# Changing a minibinder against DCP2

The target is DCP2 (NUDT20), from Amniota.

Target sequence: SMGVPTYGAIILDETLENVLLVQGYLAKSGWGFPKGKVNKEEAPHDCAAREVFEETGFDIKDYICKDDYIELRINDQLARLYIIPGIPKDTKFNPKTRREIRNIEWFSIEKLPCHRNDMTPKSKLGLAPNKFFMAIPFIRPLRDWLSRRFGDSSDSDNGFSSTGSTP

Starting binder sequence: NRRMFRRILELQERFVEAFDADDTEGILEAISKFAELLEDSDDSNDKSAYRKAEKKLRNRNNISEDALIMMRASFGVLLENYADQ

Modelled complex:
């Protein structure tokens, strides 16, 4: 059997370079994507909108595309995050439950770790990978998803092709 | 249970320490102690899922980076579930 499914969102800004993370207290003191457990008889998209609104004050209901999500099983508990691109970076976010949410911030996707040895020692970047461990599992799938949806079909060659071009 | 929450938090800290140090034996010890802790609880769903993940990790000579990432996230899920009780 599996635990109660969770639903939430990966909110990206208009440049697609940044994602919105929330930081809670105690068990949720690391940075993660806004999400939470589905209520009985609640549809997944309704749960995602409710949880994101509670945690950020932003209503994603009219932005959700039902097929645009990343889904993982972590400890046999489903986590589905709907991908919501194009939200202005100057949007004001205010959690409805300040007792549960300490901070809400934008983070550069490129600066977030996607595995434990992705970054040089933390002293150089100021980002400890253990602060983001709830977000890390989603980062590589997100990068892949963005590349497939928005990537340029013509620019994926390396700039130093070994096909023997002469200067 | 507040005592259980604090014990899980302590084991998470040990796991993170071992993870950051690339200490494979420390990682496996932390995972094993989580499994033992869950055997003392009535939450059978967490026990079954965690034991399955532990067995997969123990059957390898090397622990993959992806598996370590998922185990780190698994501690977060366990703590969240106990905080909701």
């Amino acid at each position: 059997s599996m635990g109660v499914p969770t639903y939430g969102a990966i909110i990206l800004d208009e440049t697609l370079e940044n994602v919105l993370l929330v930081q809670g207290y105690l068990a949720k003191s690391g940075w993660g994507f806004p999400k939470g457990k589905v209520n009985k008889e609640e549809a997944p998209h309704d749960c995602a909108a409710r949880e994101v609104f509670e945690e950020t004050g932003f209503d994603i209901k009219d932005y959700i595309c039902k097929d645009d999500y990343i889904e993982l099983r972590i400890n046999d508990q489903l986590a589905r995050l709907y991908i919501i691109p194009g939200i202005p970076k100057d949007t004001k976010f205010n959690p409805k439950t300040r007792r549960e949410i300490r901070n809400i911030e934008w983070f550069s996707i490129e600066k977030l770790p996607c595995h434990r040895n992705d970054m040089t020692p933390k002293s150089k970047l100021g980002l400890a990978p253990n602060k983001f461990f709830m977000a890390i599992p989603f980062i590589r799938p997100l990068r892949d998803w963005l590349s497939r949806r928005f990537g340029d079909s013509s620019d994926s060659d390396n700039g130093f092709s070994s096909t023997g071009s002469t200067p | 249970n507040r005592r259980m929450f604090r014990r899980i938090l302590e084991l998470q800290e040990r796991f993170v320490e071992a993870f950051d140090a690339d200490d494979t034996e420390g990682i496996l010890e932390a995972i094993s102690k989580f499994a033992e802790l869950l055997e003392d609880s009535d939450d059978s769903n967490d026990k079954s899922a965690y034991r399955k993940a532990e067995k997969k990790l123990r059957n390898r000579n090397n622990i993959s980076e992806d598996a370590l990432i998922m185990m780190r996230a698994s501690f977060g899920v366990l703590l969240e579930n106990y905080a909701d009780q």

Every structure here is computed, and every verdict on binding comes from a prediction of the interface, not a measurement.

## Helix 1 and its companion sites

Round 1. The starting design is the incumbent, meaning the best so far. Its D20, in helix 1, has no steady contact with the target. Is predicted binding preserved in the D20E variant?

Result: Yes, essentially preserved, and the incumbent stays. Glutamate keeps the charge and adds length, but only brushes target N130, probably too little to matter.

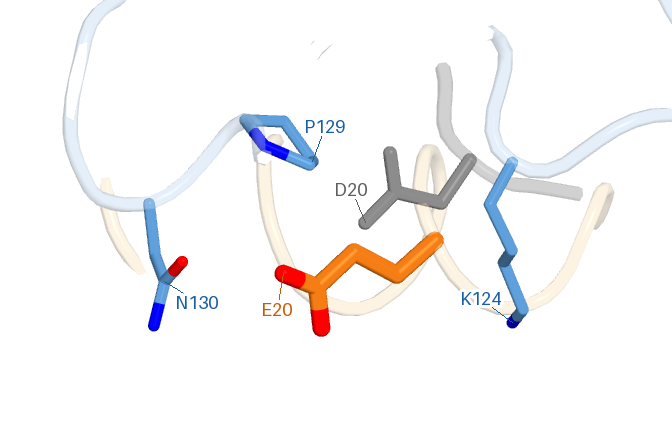
D20E near target K124, P129 and N130, with the old side chain gray, the new one orange and target residues blue. Throughout, dashed lines are the polar contacts of just the one model drawn; the discussion ignores those that don't recur across predictions.

Round 2. Binder F5, in helix 1, rests on target A27, and binder E80, in helix 4, on target K28. Does the F5N, E80Y variant show enhanced predicted affinity over the incumbent?

Result: No, diminished, and both changes are dropped. The model cannot place this variant reliably. Losing a hydrophobic ring or an acid beside a lysine could each be responsible.

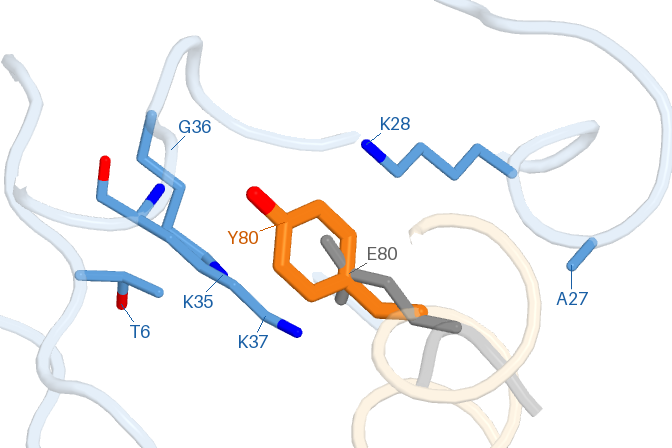
E80Y with target A27, K28, K35 and K37.

Round 3. Binder Q12, in helix 1, grazes target F133, and binder D46, in helix 3, grazes target N75. Is the binder predicted to bind better with Q12N and D46N?

Result: Yes, better, and this becomes the incumbent. N12 makes no steady contact and N46 still grazes N75, while binder R72 gains a hydrogen bond to target N130. The benefit may be indirect, and neither change can claim it alone.

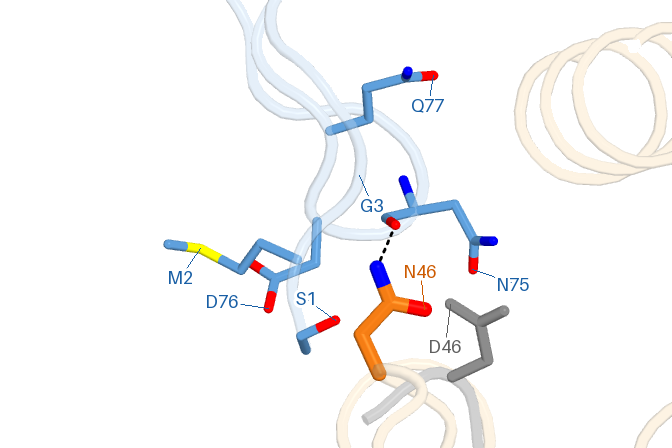
D46N near target S1, N75 and D76, with the old binder laid onto the new pose.

## The face against target N130 and F133

Round 4. In binder helix 4, R72 hydrogen-bonds to target N130 and lies against F133, while L79 skims target A27. Is predicted binding preserved with R72H and L79I?

Result: No, it is reduced, and the incumbent stays. No dependable pose emerges, so contacts cannot explain the loss or assign it to either change.

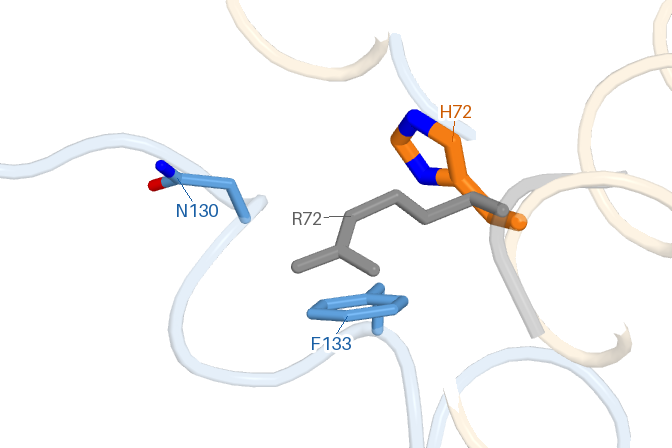
R72H beside target N130 and F133.

Round 5. Also in binder helix 4, A73 sits against target I74 and A83 just reaches target A27. Do A73G and A83S enhance predicted affinity?

Result: No, it is greatly diminished, and the pair is discarded. The pose is uncertain. Glycine removes the methyl group that meets I74 and tends to loosen helices, a plausible cost, though A83S may contribute.

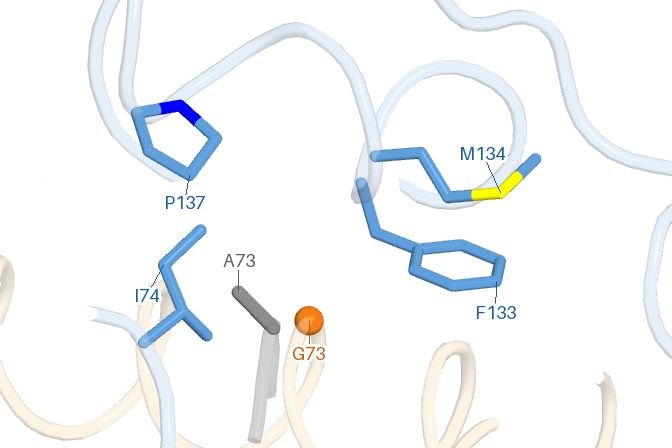
A73G with target I74, F133, M134 and P137.

Round 6. Binder V16, in helix 1, lightly touches target N130, the hydrogen-bond partner of binder R72, which also rests on target F133. Is the binder expected to bind better with V16G and R72H?

Result: Yes, far better, and both changes enter the incumbent. H72 packs against N130 and F133, while G16 still only brushes N130. Binder F19 gains contact with target P129, and binder D20 hydrogen-bonds to the N130 backbone. Removing the valine side chain may let helix 1 settle against this loop. Since R72H also appears in the losing round 4, its value seems to depend on the accompanying change.

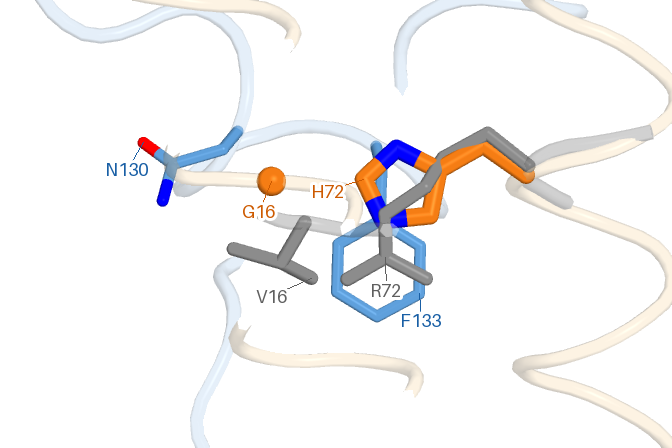
R72H and V16G beside target N130 and F133.

Round 7. Binder D20 now touches target N130, hydrogen-bonds to its backbone and has a backbone hydrogen bond with target K122. Binder L79 rests on target A27. Does predicted binding survive D20F and L79Y?

Result: No, it falls sharply, and neither is kept. F20 spreads across target P113, D118, P129, N130 and I136 without the old hydrogen bonds, and Y79 hydrogen-bonds to the A27 backbone. Elsewhere, binder F5 loses target A27, F19 trades target P129 for H115, and M70 trades target P137 for I74. The bulky rings may shift the binder, so broader local contact need not mean a better fit.

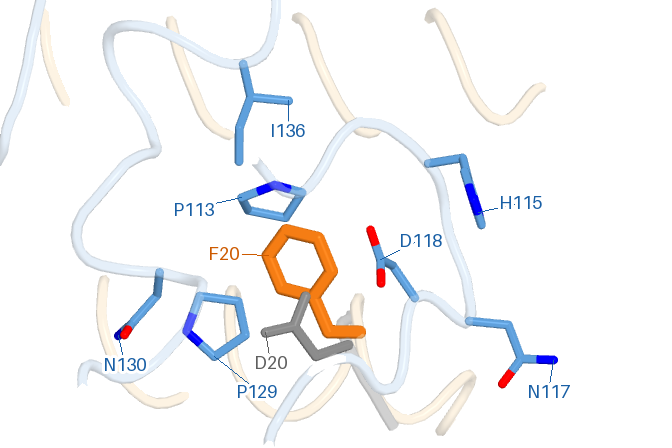
D20F among target P113, D118, P129, N130 and I136, with the old binder laid onto the new pose.

Round 8. Binder H72 lies against target N130 and F133, and binder N81, further along helix 4, hydrogen-bonds to target K37. Does the H72Q, N81Q variant show enhanced modelled affinity?

Result: No, much diminished, and the incumbent stands. No trustworthy pose is found. Glutamine lacks the flat ring that may suit F133, and at 81 its extra length could misplace the amide.

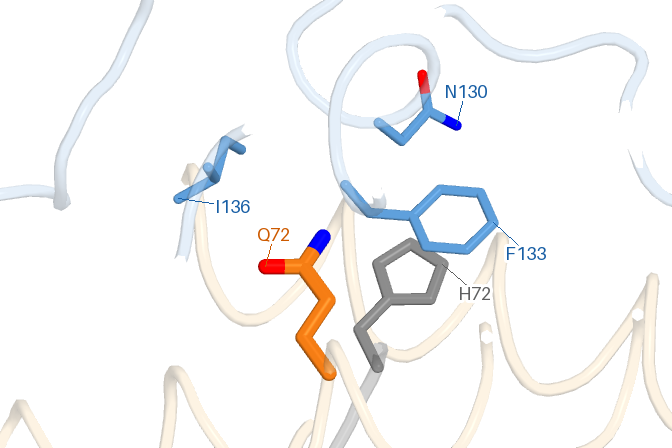
H72Q with target N130, F133 and I136.

Round 9. Binder N12 has only glancing contact with target F133, as does binder G76, in helix 4, with target F133 and M134. Is predicted binding better with N12E and G76F?

Result: No, far worse, and both are set aside. The model cannot settle on a placement. A phenyl ring may not fit where glycine lies so near the target, though the new charge at 12 could also hurt.

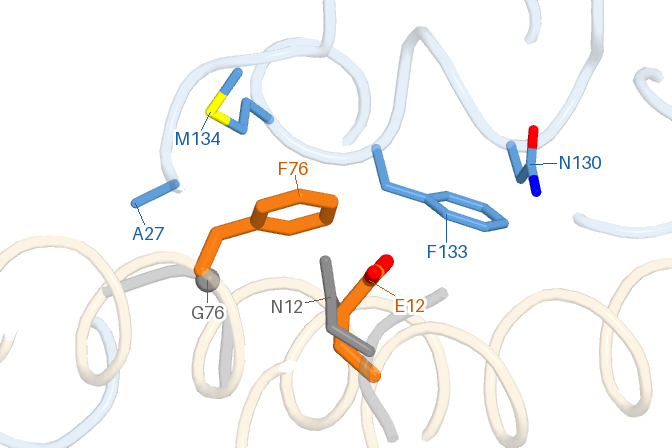
G76F and N12E near target A27, N130, F133 and M134.

Round 10. Binder H72 still meets target N130 and F133, and binder N81 still bonds to target K37. Is computed binding preserved with H72T and N81V?

Result: No, it is greatly reduced, leaving the incumbent in place. The pose is again unreliable. Both replacements branch close to the backbone, which suits helices poorly, and valine's side chain cannot hydrogen-bond to K37.

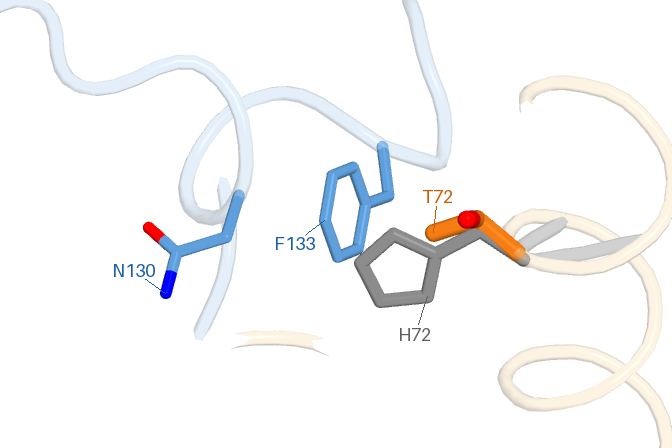
H72T beside target N130 and F133.

## Helix 4 and the surrounding edges

Round 11. Binder N46 grazes target N75, while binder E80 lies against target K28 and forms a salt bridge with K35. Do N46H and E80Q enhance expected affinity?

Result: No, it is diminished, and neither carries forward. H46 has no steady contact, and binder M70 gains target I74. Q80 keeps the K28 contact but loses the salt bridge, so the missing charge is a likely, though not isolated, cause.

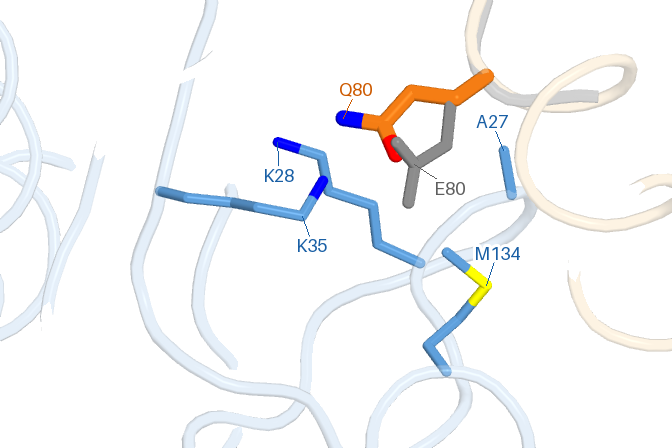
E80Q with target A27, K28, K35 and M134.

Round 12. In binder helix 4, D66 has no steady partner and D84 forms a salt bridge with target K37. Is the binder predicted to bind better with D66E and D84Y?

Result: No, worse, so the incumbent remains. E66 finds no partner either, and Y84 leans on target K28 in place of pairing with K37. Binder E65 gains a hydrogen bond to target H115, while F19 loses target P129. The ring probably fails to repay the lost charge pair.

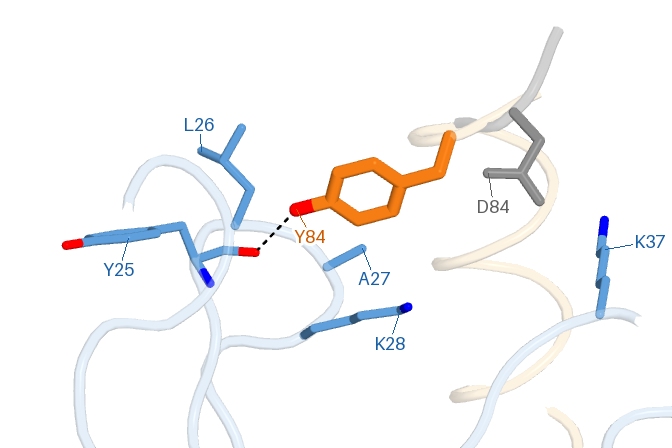
D84Y near target Y25, L26, A27, K28 and K37.

Round 13. Binder N45, in helix 3, has no steady contact, whereas binder V77, in helix 4, nestles against target I74, N75 and Q77. Is predicted binding preserved with N45D and V77A?

Result: No, it drops steeply, and the pair is rejected. D45 brushes target S1, and A77 only skims target I74, Q77 and M134. Binder M70 gains I74, but alanine probably leaves valine's space underfilled. A cost from N45D cannot be excluded.

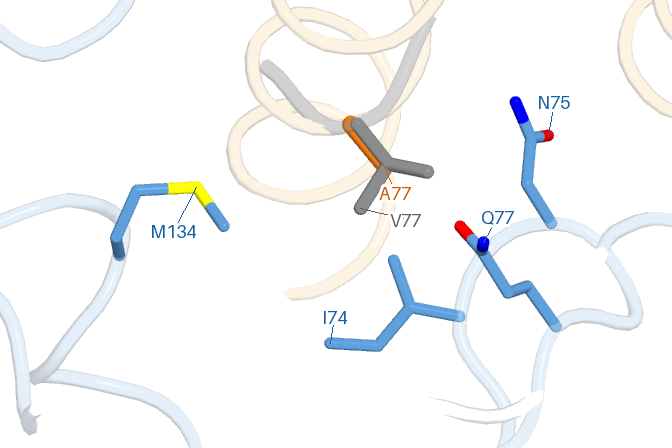
V77A with target I74, N75, Q77 and M134.

Round 14. Binder N12 grazes target F133, and binder H72 rests on both F133 and N130. Does the N12W, H72K variant show enhanced predicted affinity?

Result: No, greatly diminished, and the incumbent is retained. The placement is too uncertain to read. Tryptophan may crowd the area around F133, and flexible lysine may be a poor substitute for histidine's ring.

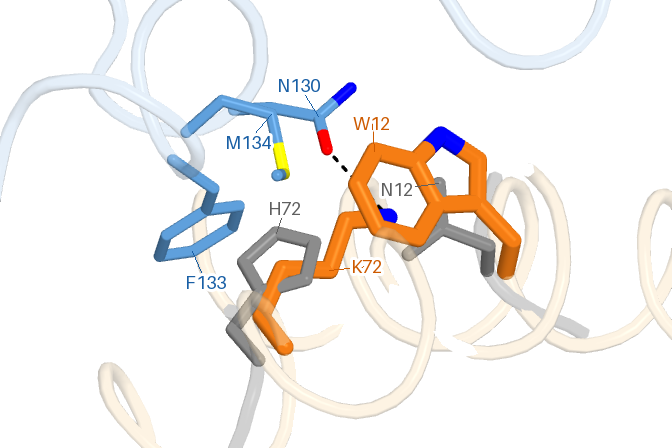
H72K and N12W near target N130, F133 and M134.

## Contacts across the binder's helices

Round 15. In binder helix 1, F5 rests on target A27, I8 has no steady contact, and D20 has its hydrogen bonds with target K122 and N130. In helix 4, E65 lies against target H115 and R116 and bonds to the R116 backbone. Is modelled binding better with F5L, I8L, D20E and E65D?

Result: Yes, better, and all four join the incumbent. Neither leucine has a steady contact, and binder L79 loosens from A27. E20 packs along target A128, P129 and N130 without the earlier hydrogen bonds, while D65 forms a salt bridge with R116. Either acid may fit its loop better, but credit cannot be divided, and D20E alone is neutral on the starting design.

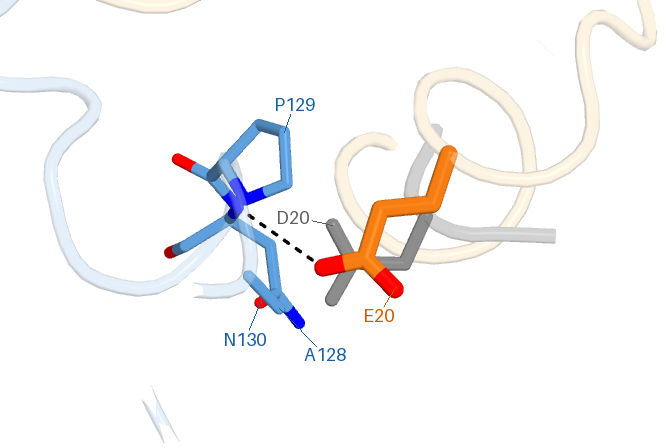
D20E against target A128, P129 and N130.

Round 16. Binder Y50, in helix 3, makes no steady contact, and binder L79 now just reaches target A27. Is predicted binding preserved with Y50F and L79I?

Result: Preserved and improved, giving a new incumbent. F50 makes a backbone hydrogen bond with target N75, and both I79 and binder E80 settle against A27. Phenylalanine's ring cannot supply that bond, so losing the hydroxyl may help by adjusting helix 3. L79I is also part of round 4's loss, a reminder that a losing pair does not condemn each member.

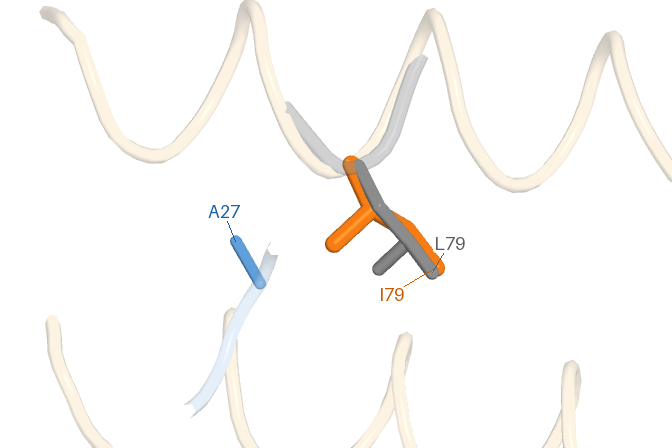
L79I beside target A27.

Round 17. Binder L5 has no steady contact, and binder L78, in helix 4, lies against target N75. Do L5P and L78D enhance computed affinity?

Result: No, it is far lower, and both are discarded. There is no reliable pose. Proline can disrupt helix 1, and aspartate puts a charge where leucine provided nonpolar packing. Either could explain the drop.

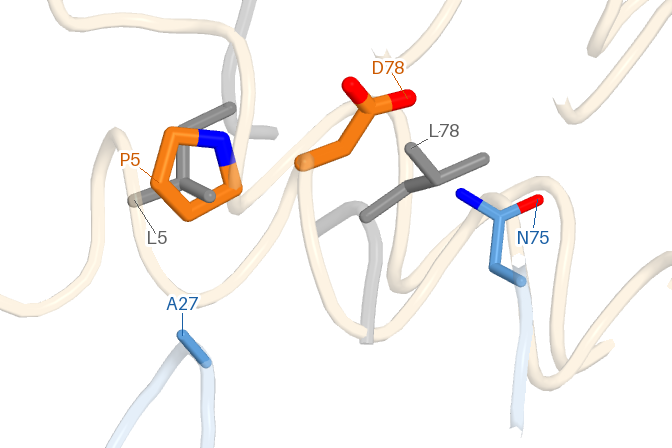
L78D and L5P with target A27 and N75, the variant laid onto the earlier design's pose.

Round 18. Binder N81 hydrogen-bonds to target K37 and Q77. Is the binder predicted to bind better with N81D?

Result: Yes, better, and the change is kept. D81 forms a salt bridge with K37, and binder A49 gains contact with target D76. This change stands alone, so the credit is its own. Aspartate keeps asparagine's reach while adding a charge that likely suits the lysine.

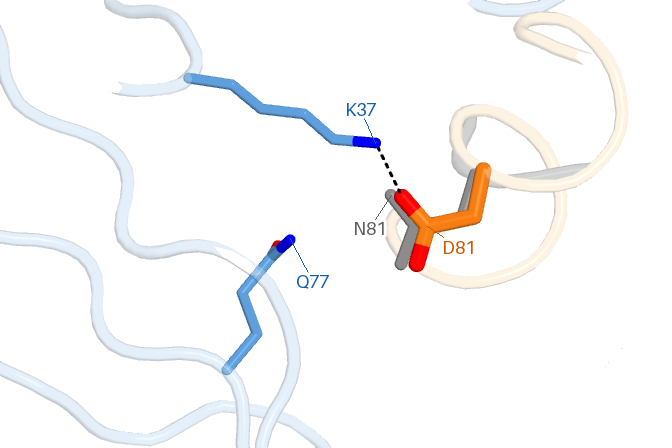
N81D with target K37 and Q77.

## What DCP2 wants from a binder

The overall best design comes from round 18 and carries F5L, I8L, Q12N, V16G, D20E, D46N, Y50F, E65D, R72H, L79I and N81D. It is predicted to bind far better than the start, with a confidently modelled interface.

Final binder sequence: NRRMLRRLLELNERFGEAFEADDTEGILEAISKFAELLEDSDDSNNKSAFRKAEKKLRNRNNISDDALIMMHASFGVLIEDYADQ

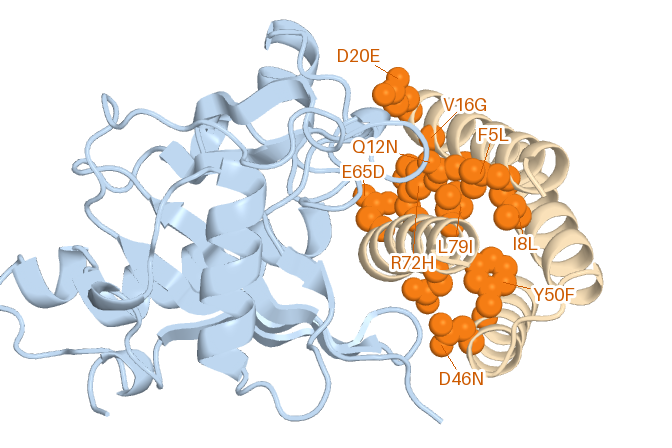
The whole final complex, with the target pale blue, the binder pale orange and side chains that differ from the start as orange spheres.

The predictions favor a nonpolar face on binder helix 4, with I69, M70, A73 and V77 covering target I74, I136 and P137. Alongside it, binder L78 meets target N75 and I79 meets target A27. Of these positions, 69 and 70 are never varied, so their role rests on contacts alone.

They also favor acids facing the target's basic residues: binder D81 and D84 at K37, E80 near K28 and K35, and D22 and D65 at R116. The evidence is cleanest for D81. Against target N130 and F133, the favored combination is histidine at binder 72 with glycine at 16, supported by a small N12 and an acid at 20. Binder F19 rests on target R116, and the F50 backbone bonds to target N75.

The predictions disfavor bulky rings at binder 12, 20, 76 and 79, shrinking 73 or 77, a charge at 78, proline at 5, removing the acids at 80 or 84, and exchanging H72 for glutamine, threonine or lysine. Each of these warnings comes from paired changes, so it applies most firmly to the pair tested.